Antibody variants against a Lactobacillales acylphosphatase

The starting design is an antibody Fv that sits on an acylphosphatase from Lactobacillales, with CDR-H3 laid against a loop and the helix that follows it, and the light chain loops alongside.

Target sequence: MKAVKIIVKGLVQGVGFRYTTKMLADELKIKGKVVNMPDGSVYIEAQSTDEASLEQFIAGVESSPSPAGRVDEMEVSEMKPKEYSRFSVIYR

Starting design: VH: QVQLQESGPGLVKPSQTLSLTCSFSGFSLSDDGVEVGWIRQPSGKGLEWLAHIDYQGRKVYNPSLKSRLTISKDTSKNQVSLKITSVTAADTAVYFCAHAHEDLLSFDYWGQGTLVTVSS VL: DIQMTQSTSSLSASVGDRVTITCRASQSLGIGVNWYQQKPGKAVKLLIYYASNLQSGVPSRFSGSGSGTDYTLTISSLQQEDFATYFCQQAYTLLFTFGQGTKLEIK

A model of the two together, with the target as the first chain:
């Protein structure tokens, strides 16, 4: 099991980014969460037992899963896996 | 249950400012991801999106009309308002307000609309 | 400056028919197309979001798809309550654009 934190900046709020990220995650069987941050960025936790699927997910996020969105910066770092049963959009 | 209702003046003279209010229930503009937008329909024509405002106060305007439009909200009253300055006969239309969510870029609940006629 | 064209303004069909309504975009939109139903005296209803997702409470006879610049709304077996005007809408940018509408009349 490999898990990552992803922080994306750009035109990523108000553009359907969280929902389309969930669609991508579900297609690739990625577990985790996506949430809008107060500073305008989007925070993602993503994990999978399939490293190739996780790399596809990261690449898809970088390219913006939403046609209305644009990712200008992305930071990826490792994290310890959590007990995720699905990929969820988190509302604050 | 989500409900929205538009109110407006019915008749407005050319060059005046058109003011519209959307009153709603079943959601709050403090709810995460919530947006309210305005769409209009001239008689016998299609739908034209005008503007929307979200729970964080972000505003987006139709660029062709932006200089004449002002959208605002009053979260405590569950209201969103739209003003259109310097109206002409081309602004005669049924005006709708609609609920949206930022994640879906779609208007999932609409009011019934209010007719505004611009006439001398 | 995305334009949405519904070249058919009016369409007649009988109850039970399979009906397809087409919307052409000025560029490929991926999943960024929604479909709405408008009936006189009723609130406008969202039917399909993101090209193919059925809105909650919408009958399963409605479906959506898109290919290249062509997007379609399909009613698999037309019912009497389905006569209405149908609009596509681009959600590819935040500057939403609607098609002109297609009025579906039941014969």
């Amino acid at each position: 099991m490999k898990a990552v934190k992803i922080i994306v900046k750009g035109l990523v709020q108000g553009v359907g980014f969280r929902y389309t990220t969930k669609m991508l995650a579900d297609e690739l069987k990625i577990k985790g969460k996506v949430v809008n941050m107060p500073d305008g960025s989007v925070y993602i936790e993503a994990q999978s037992t399939d490293e190739a699927s996780l790399e596809q997910f990261i690449a898809g996020v970088e390219s913006s899963p939403s046609p209305a969105g644009r990712v200008d910066e992305m930071e990826v770092s490792e994290m310890k896996p959590k007990e995720y049963s699905r990929f969820s959009v988190i509302y604050r | 249950q989500v409900q929205l209702q538009e109110s407006g003046p019915g008749l407005v003279k050319p060059s005046q400012t058109l003011s519209l209010t959307c009153s709603f229930s079943g959601f709050s503009l403090s709810d995460d991801g919530v947006e309210v937008g305005w769409i209009r329909q001239p008689s016998g024509k299609g739908l034209e999106w005008l503007a929307h405002i979200d729970y964080q106060g972000r505003k987006v305007y139709n660029p062709s009309l932006k200089s004449r439009l002002t959208i605002s909200k009053d979260t405590s009253k569950n209201q969103v308002s739209l003003k259109i300055t310097s109206v002409t006969a081309a602004d005669t239309a049924v005006y709708f307000c609609a609920h949206a969510h930022e994640d879906l870029l779609s208007f999932d609940y609409w009011g019934q609309g209010t007719l505004v006629t611009v006439s001398s | 400056d995305i334009q949405m064209t519904q070249s058919t303004s009016s369409l007649s069909a009988s109850v039970g028919d399979r009906v397809t309504i087409t919307c052409r975009a000025s560029q490929s939109l991926g999943i960024g197309v929604n479909w709405y139903q408008q009936k006189p005296g009723k609130a406008v209803k969202l039917l399909i979001y993101y090209a193919s997702n059925l809105q909650s409470g919408v009958p399963s006879r409605f479906s959506g798809s898109g290919s290249g610049t062509d997007y379609t709304l399909t009613i698999s077996s037309l019912q009497q309550e389905d006569f209405a005007t149908y609009f596509c809408q681009q959600a590819y940018t935040l500057l939403f654009t609607f098609g002109q509408g297609t009025k579906l009349e039941i014969k």

Every structure and outcome here reflects a computed view of the interface, with no laboratory measurement behind it. Binder residues carry H: or L: for the heavy or light chain, target residues have no prefix, and numbering is sequential along each chain.

At the centre, H:Glu102 makes a backbone hydrogen bond with Gly16 and joins H:Asp32 and H:Asp103 in salt bridges to Arg18. Around these charges the contacts are largely nonpolar. H:Leu105 and L:Leu94 meet Val15, H:Leu104 and L:Tyr50 meet Tyr19, L:Ile31 rests on Met23, and L:Tyr92 lies against Pro67.

The first design, H:Leu105Lys, replaces the CDR-H3 leucine that touches Val15. The prediction places it about level with the starting design, and leucine stays. The lysine gives up Val15 and hydrogen bonds to the backbone of Gly14, so a polar contact may be compensating for a nonpolar one.

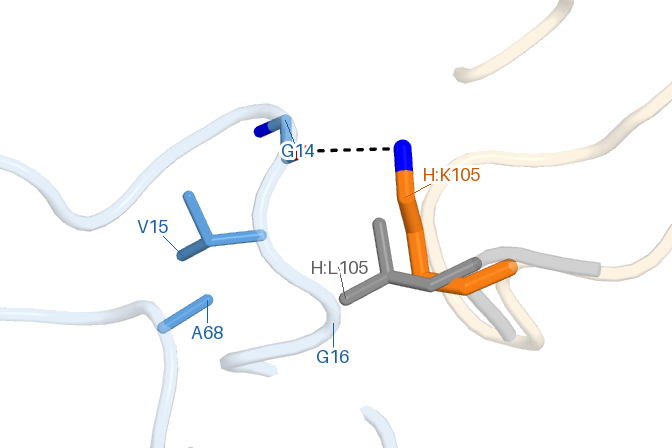
H:Leu105Lys, with the old side chain in gray, the new one in orange, and target Gly14, Val15, Gly16 and Ala68 in blue. Here and below, any dashes link polar atoms that lie close in one sampled model; some don't hold up in repeat predictions, and the text doesn't count them.

H:Asp32Glu lengthens the CDR-H1 acid that pairs with Arg18 and bonds to the backbone of Arg92. This variant is expected to bind about as well as the starting design, and is set aside. Glutamate keeps both interactions and leans on Tyr91, while the light chain gains some packing and loses some. Either length apparently delivers the carboxylate to Arg18.

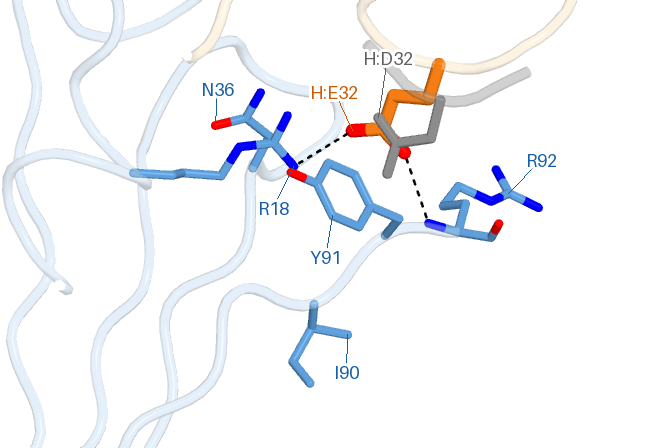
H:Asp32Glu beside target Arg18, Asn36, Tyr91 and Arg92.

L:Ala91His changes a CDR-L3 residue with no lasting contact to the target. Modelled in the complex, it appears to be a stronger binder and becomes the best design so far. The histidine does not engage the target either, though nearby L:Leu94 now reaches Ala68. An indirect effect on the loop is plausible, but the contacts do not establish one.

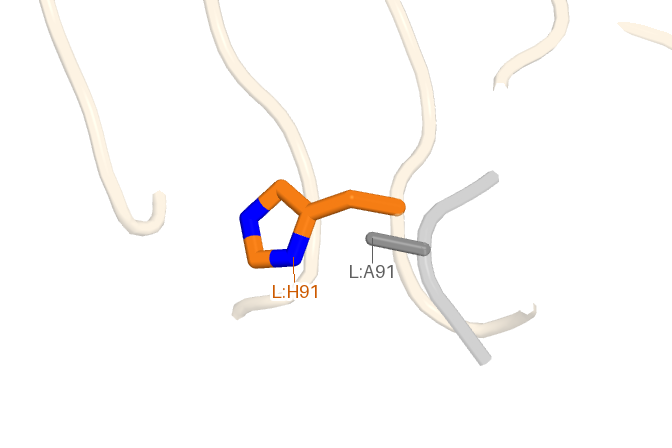
L:Ala91His, with no target residue near enough to draw.

H:Glu102Gly removes a side chain that bridges to Arg18, hydrogen bonds to Asn36, and both touches and bonds to Gly14. In the computed complex it binds more favorably than the best design so far, and the swap is carried forward. Glycine makes backbone hydrogen bonds to Val15 as well as Gly16, and H:Leu105 settles against both residues, although H:Arg58 loses a bond to Gln13. In this setting, a closer main-chain fit seems to repay the lost side-chain interactions.

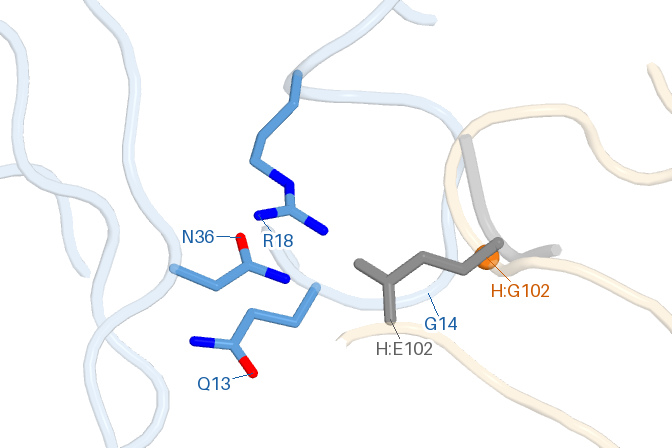
H:Glu102Gly among target Gln13, Gly14, Arg18 and Asn36.

H:Gly102Gln puts a neutral amide on the residue whose backbone now holds Val15 and Gly16. With this swap, the antibody is predicted to bind far more loosely than the best design so far. Glutamine touches Gly14 and keeps the Gly16 bond, but loses the one to Val15. It probably pays the cost of a side chain here without recovering glutamate's salt bridge.

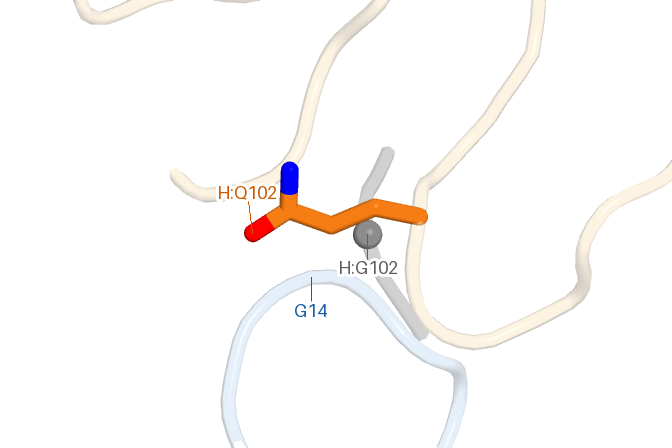
H:Gly102Gln next to target Gly14.

L:Leu94Phe enlarges the CDR-L3 residue lying against Val15 and Ala68. It greatly weakens predicted binding, so leucine stays. The ring keeps Val15 and reaches Leu11 but leaves Ala68, which suggests it is too bulky to sit where the leucine does.

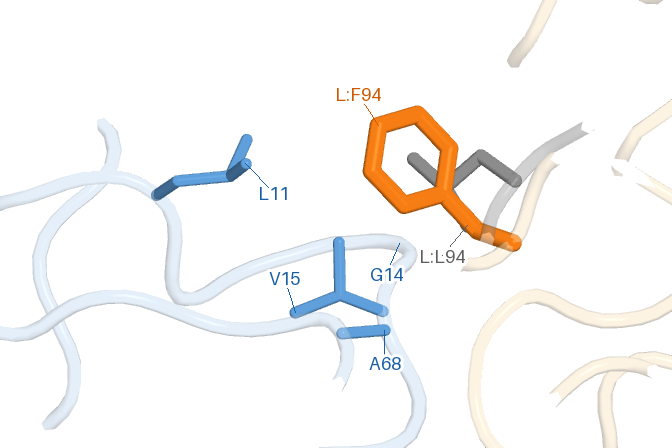
L:Leu94Phe with target Leu11, Gly14, Val15 and Ala68.

L:Tyr49Glu alters a framework tyrosine that only grazes Tyr19. The calculation places it below the best design so far. Glutamate finds no stable partner on the target, and a new hydrogen bond from L:Asn53 to Tyr19 does not make up the difference. The ring may help enclose Tyr19 in a way that a charged side chain cannot.

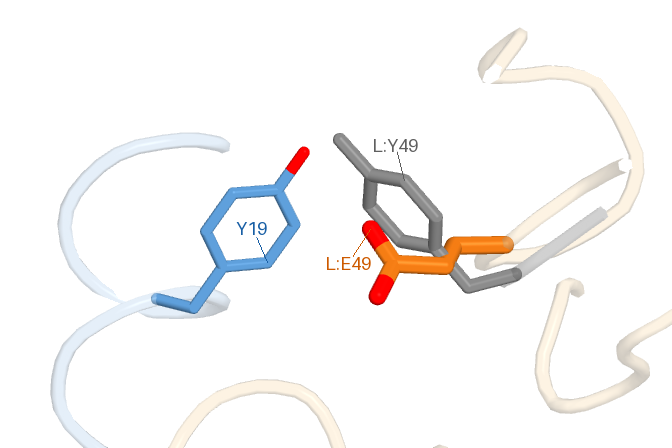
L:Tyr49Glu near target Tyr19.

H:His101Tyr puts a larger ring at the CDR-H3 position that rests against Tyr91. The variant is expected to fall far short of the best design so far in binding. The modelled complex has no reliable arrangement, so there are no new contacts from which to read a cause.

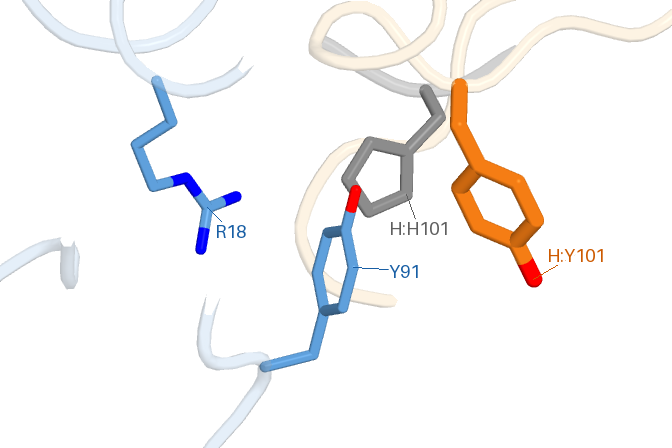
H:His101Tyr with target Arg18 and Tyr91.

H:Gly102Asn tries a shorter amide in place of the glycine bonded to Val15 and Gly16. As modelled, it looks a much weaker binder than the best design so far. Asparagine touches Gly14, but the Val15 bond goes, H:Leu105 comes away from Val15 and Gly16, and H:Asp32 leaves Tyr91. Like glutamine, it seems to disturb the fit while offering no charge in return.

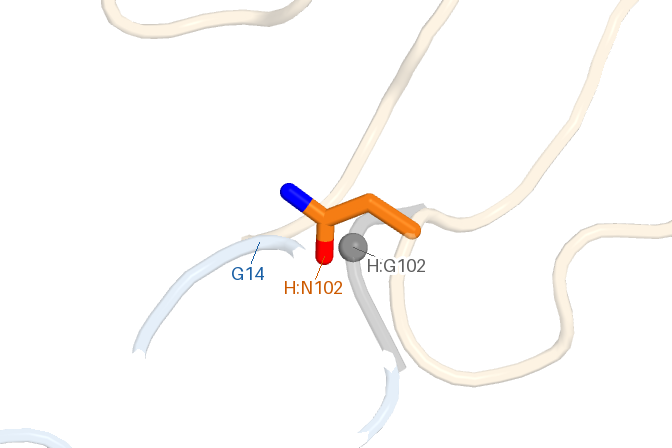
H:Gly102Asn next to target Gly14.

H:His101Phe replaces the histidine on Tyr91 with a wholly nonpolar ring. Its computed binding is far less favorable than that of the best design so far, and again the antibody cannot be placed with confidence. Tyrosine's hydroxyl is therefore unlikely to be the whole problem, and histidine's smaller size or its ring nitrogens may matter.

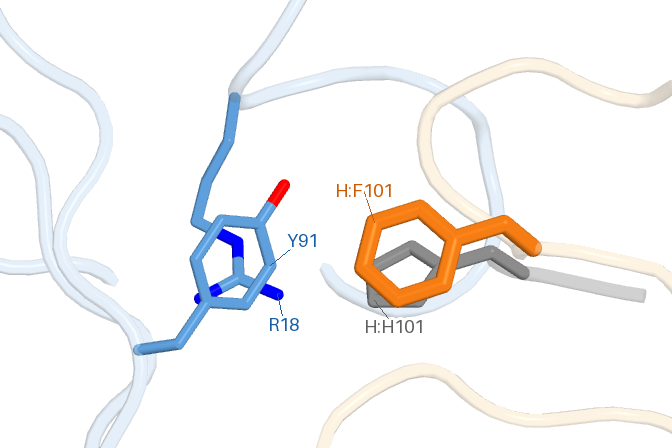
H:His101Phe with target Arg18 and Tyr91.

L:Gly32Phe adds a ring in CDR-L1 where glycine makes no consistent contact. With it, the antibody is predicted to bind more tightly, and this becomes the best design so far. Phenylalanine lies against Thr20 and Pro67, while H:Leu105 loses touch with Gly16. The ring probably fills vacant space between the target's helix and the loop bearing Pro67, burying nonpolar surface on both.

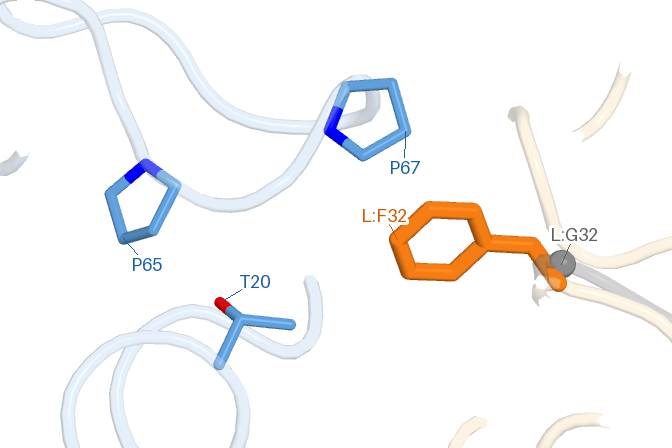
L:Gly32Phe beside target Thr20, Pro65 and Pro67.

H:Gly102Asp, made with L:Phe32 in place, puts a short acid at the position bonded to Val15 and Gly16. It has little effect on predicted binding, and glycine stays. Aspartate loses the Val15 bond but bridges to Arg18 and bonds to Asn36 and the Gly14 backbone, while H:Tyr55 releases Gln13 and Asn36. The contrast with similarly sized asparagine suggests that charge pays for the side chain, though the two designs also differ at L:32.

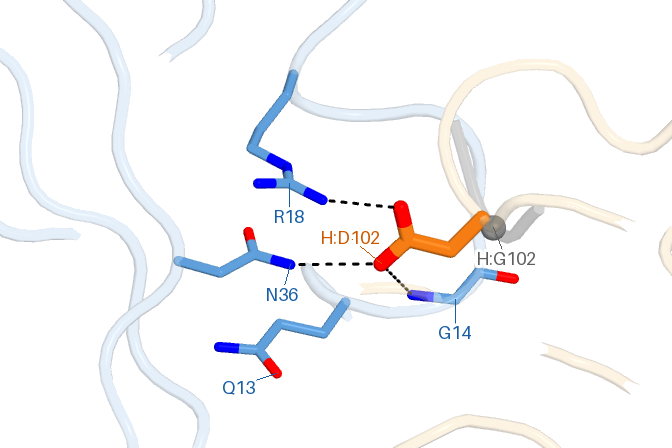
H:Gly102Asp among target Gln13, Gly14, Arg18 and Asn36.

H:Gly102Glu restores the original residue in place of that same backbone-bonded glycine. The prediction puts it roughly level with the best design so far, which is retained. Glutamate makes the same contacts as aspartate and likewise lacks the Val15 bond. Glycine's earlier advantage does not show with L:Phe32 present, so the balance seems to depend on the rest of the interface.

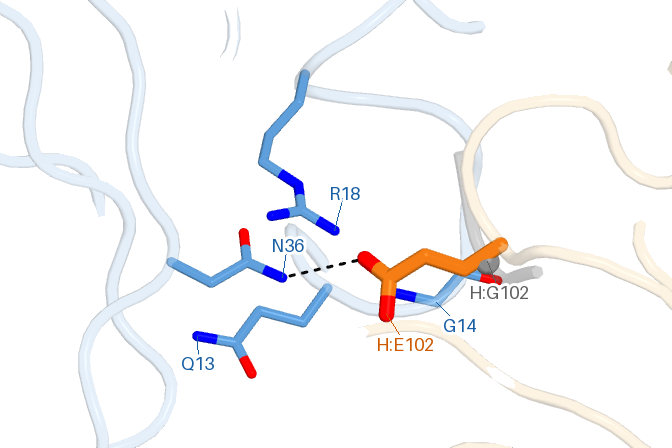
H:Gly102Glu among target Gln13, Gly14, Arg18 and Asn36.

H:Glu35Ala trims a CDR-H1 acid that just brushes Gly14. It is expected to bind about as well as the best design so far, and is not kept. Alanine has no regular contact with the target. Elsewhere H:Arg58 gains Leu11 and H:Leu105 regains Gly16, while H:Asp32 loses Tyr91. This glutamate appears to contribute little on balance.

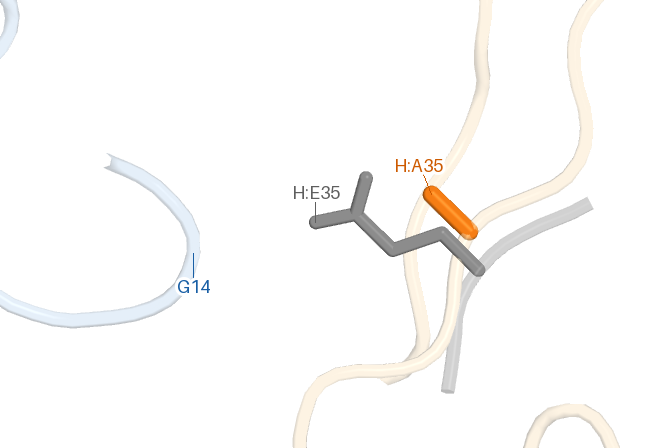
H:Glu35Ala near target Gly14.

L:Leu94Ala shortens the leucine that sits on Val15. Modelled with the target, it seems much the same as a binder, and leucine is retained. Alanine only skims Gly14 and Ala68, while L:Tyr92 gains a backbone bond to Ala68 and H:Leu105 touches Gly16. Taken with the phenylalanine result, this suggests that the position tolerates losing bulk better than gaining it.

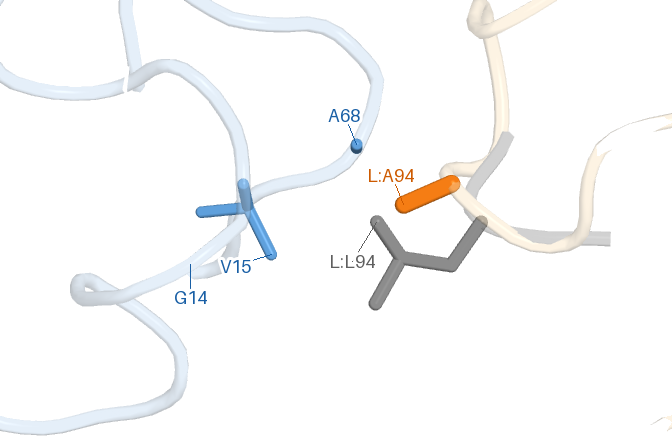
L:Leu94Ala with target Gly14, Val15 and Ala68.

L:Asn53Ile puts a nonpolar side chain at a CDR-L2 position in glancing contact with Tyr19. In the computed complex it binds about as favorably as the best design so far, and asparagine stays. Isoleucine does settle against Tyr19, but perhaps adds little to a ring that other residues already cover.

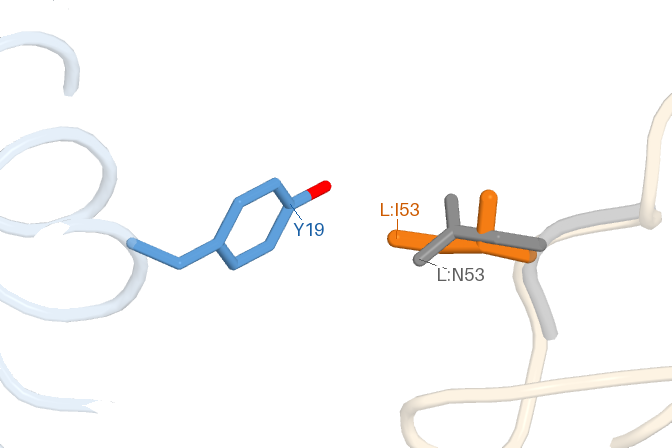
L:Asn53Ile near target Tyr19.

H:Ala100Leu enlarges a CDR-H3 residue that has no persistent target contact. With this swap the antibody is predicted to bind more tightly than the best design so far, and it is kept. Leucine also stays off the target, but H:Arg58 now meets Leu11, H:Leu105 meets Gly16 and L:Tyr50 meets Met23. Meanwhile H:Tyr55 loses its bond to Asn36, and H:His101 leaves Tyr91. The leucine may shape CDR-H3 from within the antibody, though these shifts do not prove it.

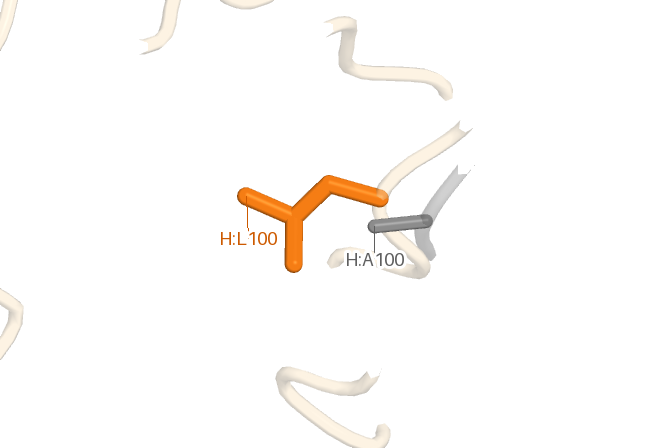
H:Ala100Leu, with no target residue near enough to draw.

The best design overall is H:Ala100Leu + H:Glu102Gly + L:Gly32Phe + L:Ala91His. It is predicted to bind far better than the starting design, and its interface is modelled with confidence.

Final design: VH: QVQLQESGPGLVKPSQTLSLTCSFSGFSLSDDGVEVGWIRQPSGKGLEWLAHIDYQGRKVYNPSLKSRLTISKDTSKNQVSLKITSVTAADTAVYFCAHLHGDLLSFDYWGQGTLVTVSS VL: DIQMTQSTSSLSASVGDRVTITCRASQSLGIFVNWYQQKPGKAVKLLIYYASNLQSGVPSRFSGSGSGTDYTLTISSLQQEDFATYFCQQHYTLLFTFGQGTKLEIK

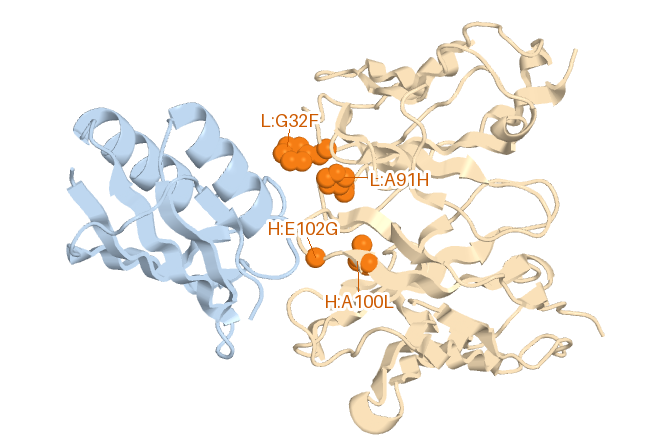
The whole final complex, with the target in pale blue, the binder in pale orange, and side chains that differ from the start as orange spheres.

The predictions favor a binder that fits closely against the target loop from Gln13 to Gly16 and offers acids to Arg18. H:Asp103 supplies one, and either aspartate or glutamate at H:32 supplies another. At H:102 they favor glycine for its backbone bonds, with either acid about as good once L:Phe32 is present. Around that centre they favor nonpolar and aromatic cover: H:Leu104 and L:Tyr50 on Tyr19, L:Ile31 on Met23, and L:Phe32 on Thr20 and Pro67. Leucines at H:105 and L:94 cover Val15, although lysine and alanine, respectively, are tolerated. Leucine at H:100 and histidine at L:91 are preferred to alanine, apparently for indirect reasons.

The swaps to avoid, by these predictions, are neutral amides at H:102, phenylalanine or tyrosine in place of H:His101, a bulky ring at L:94, and an acid in place of L:Tyr49.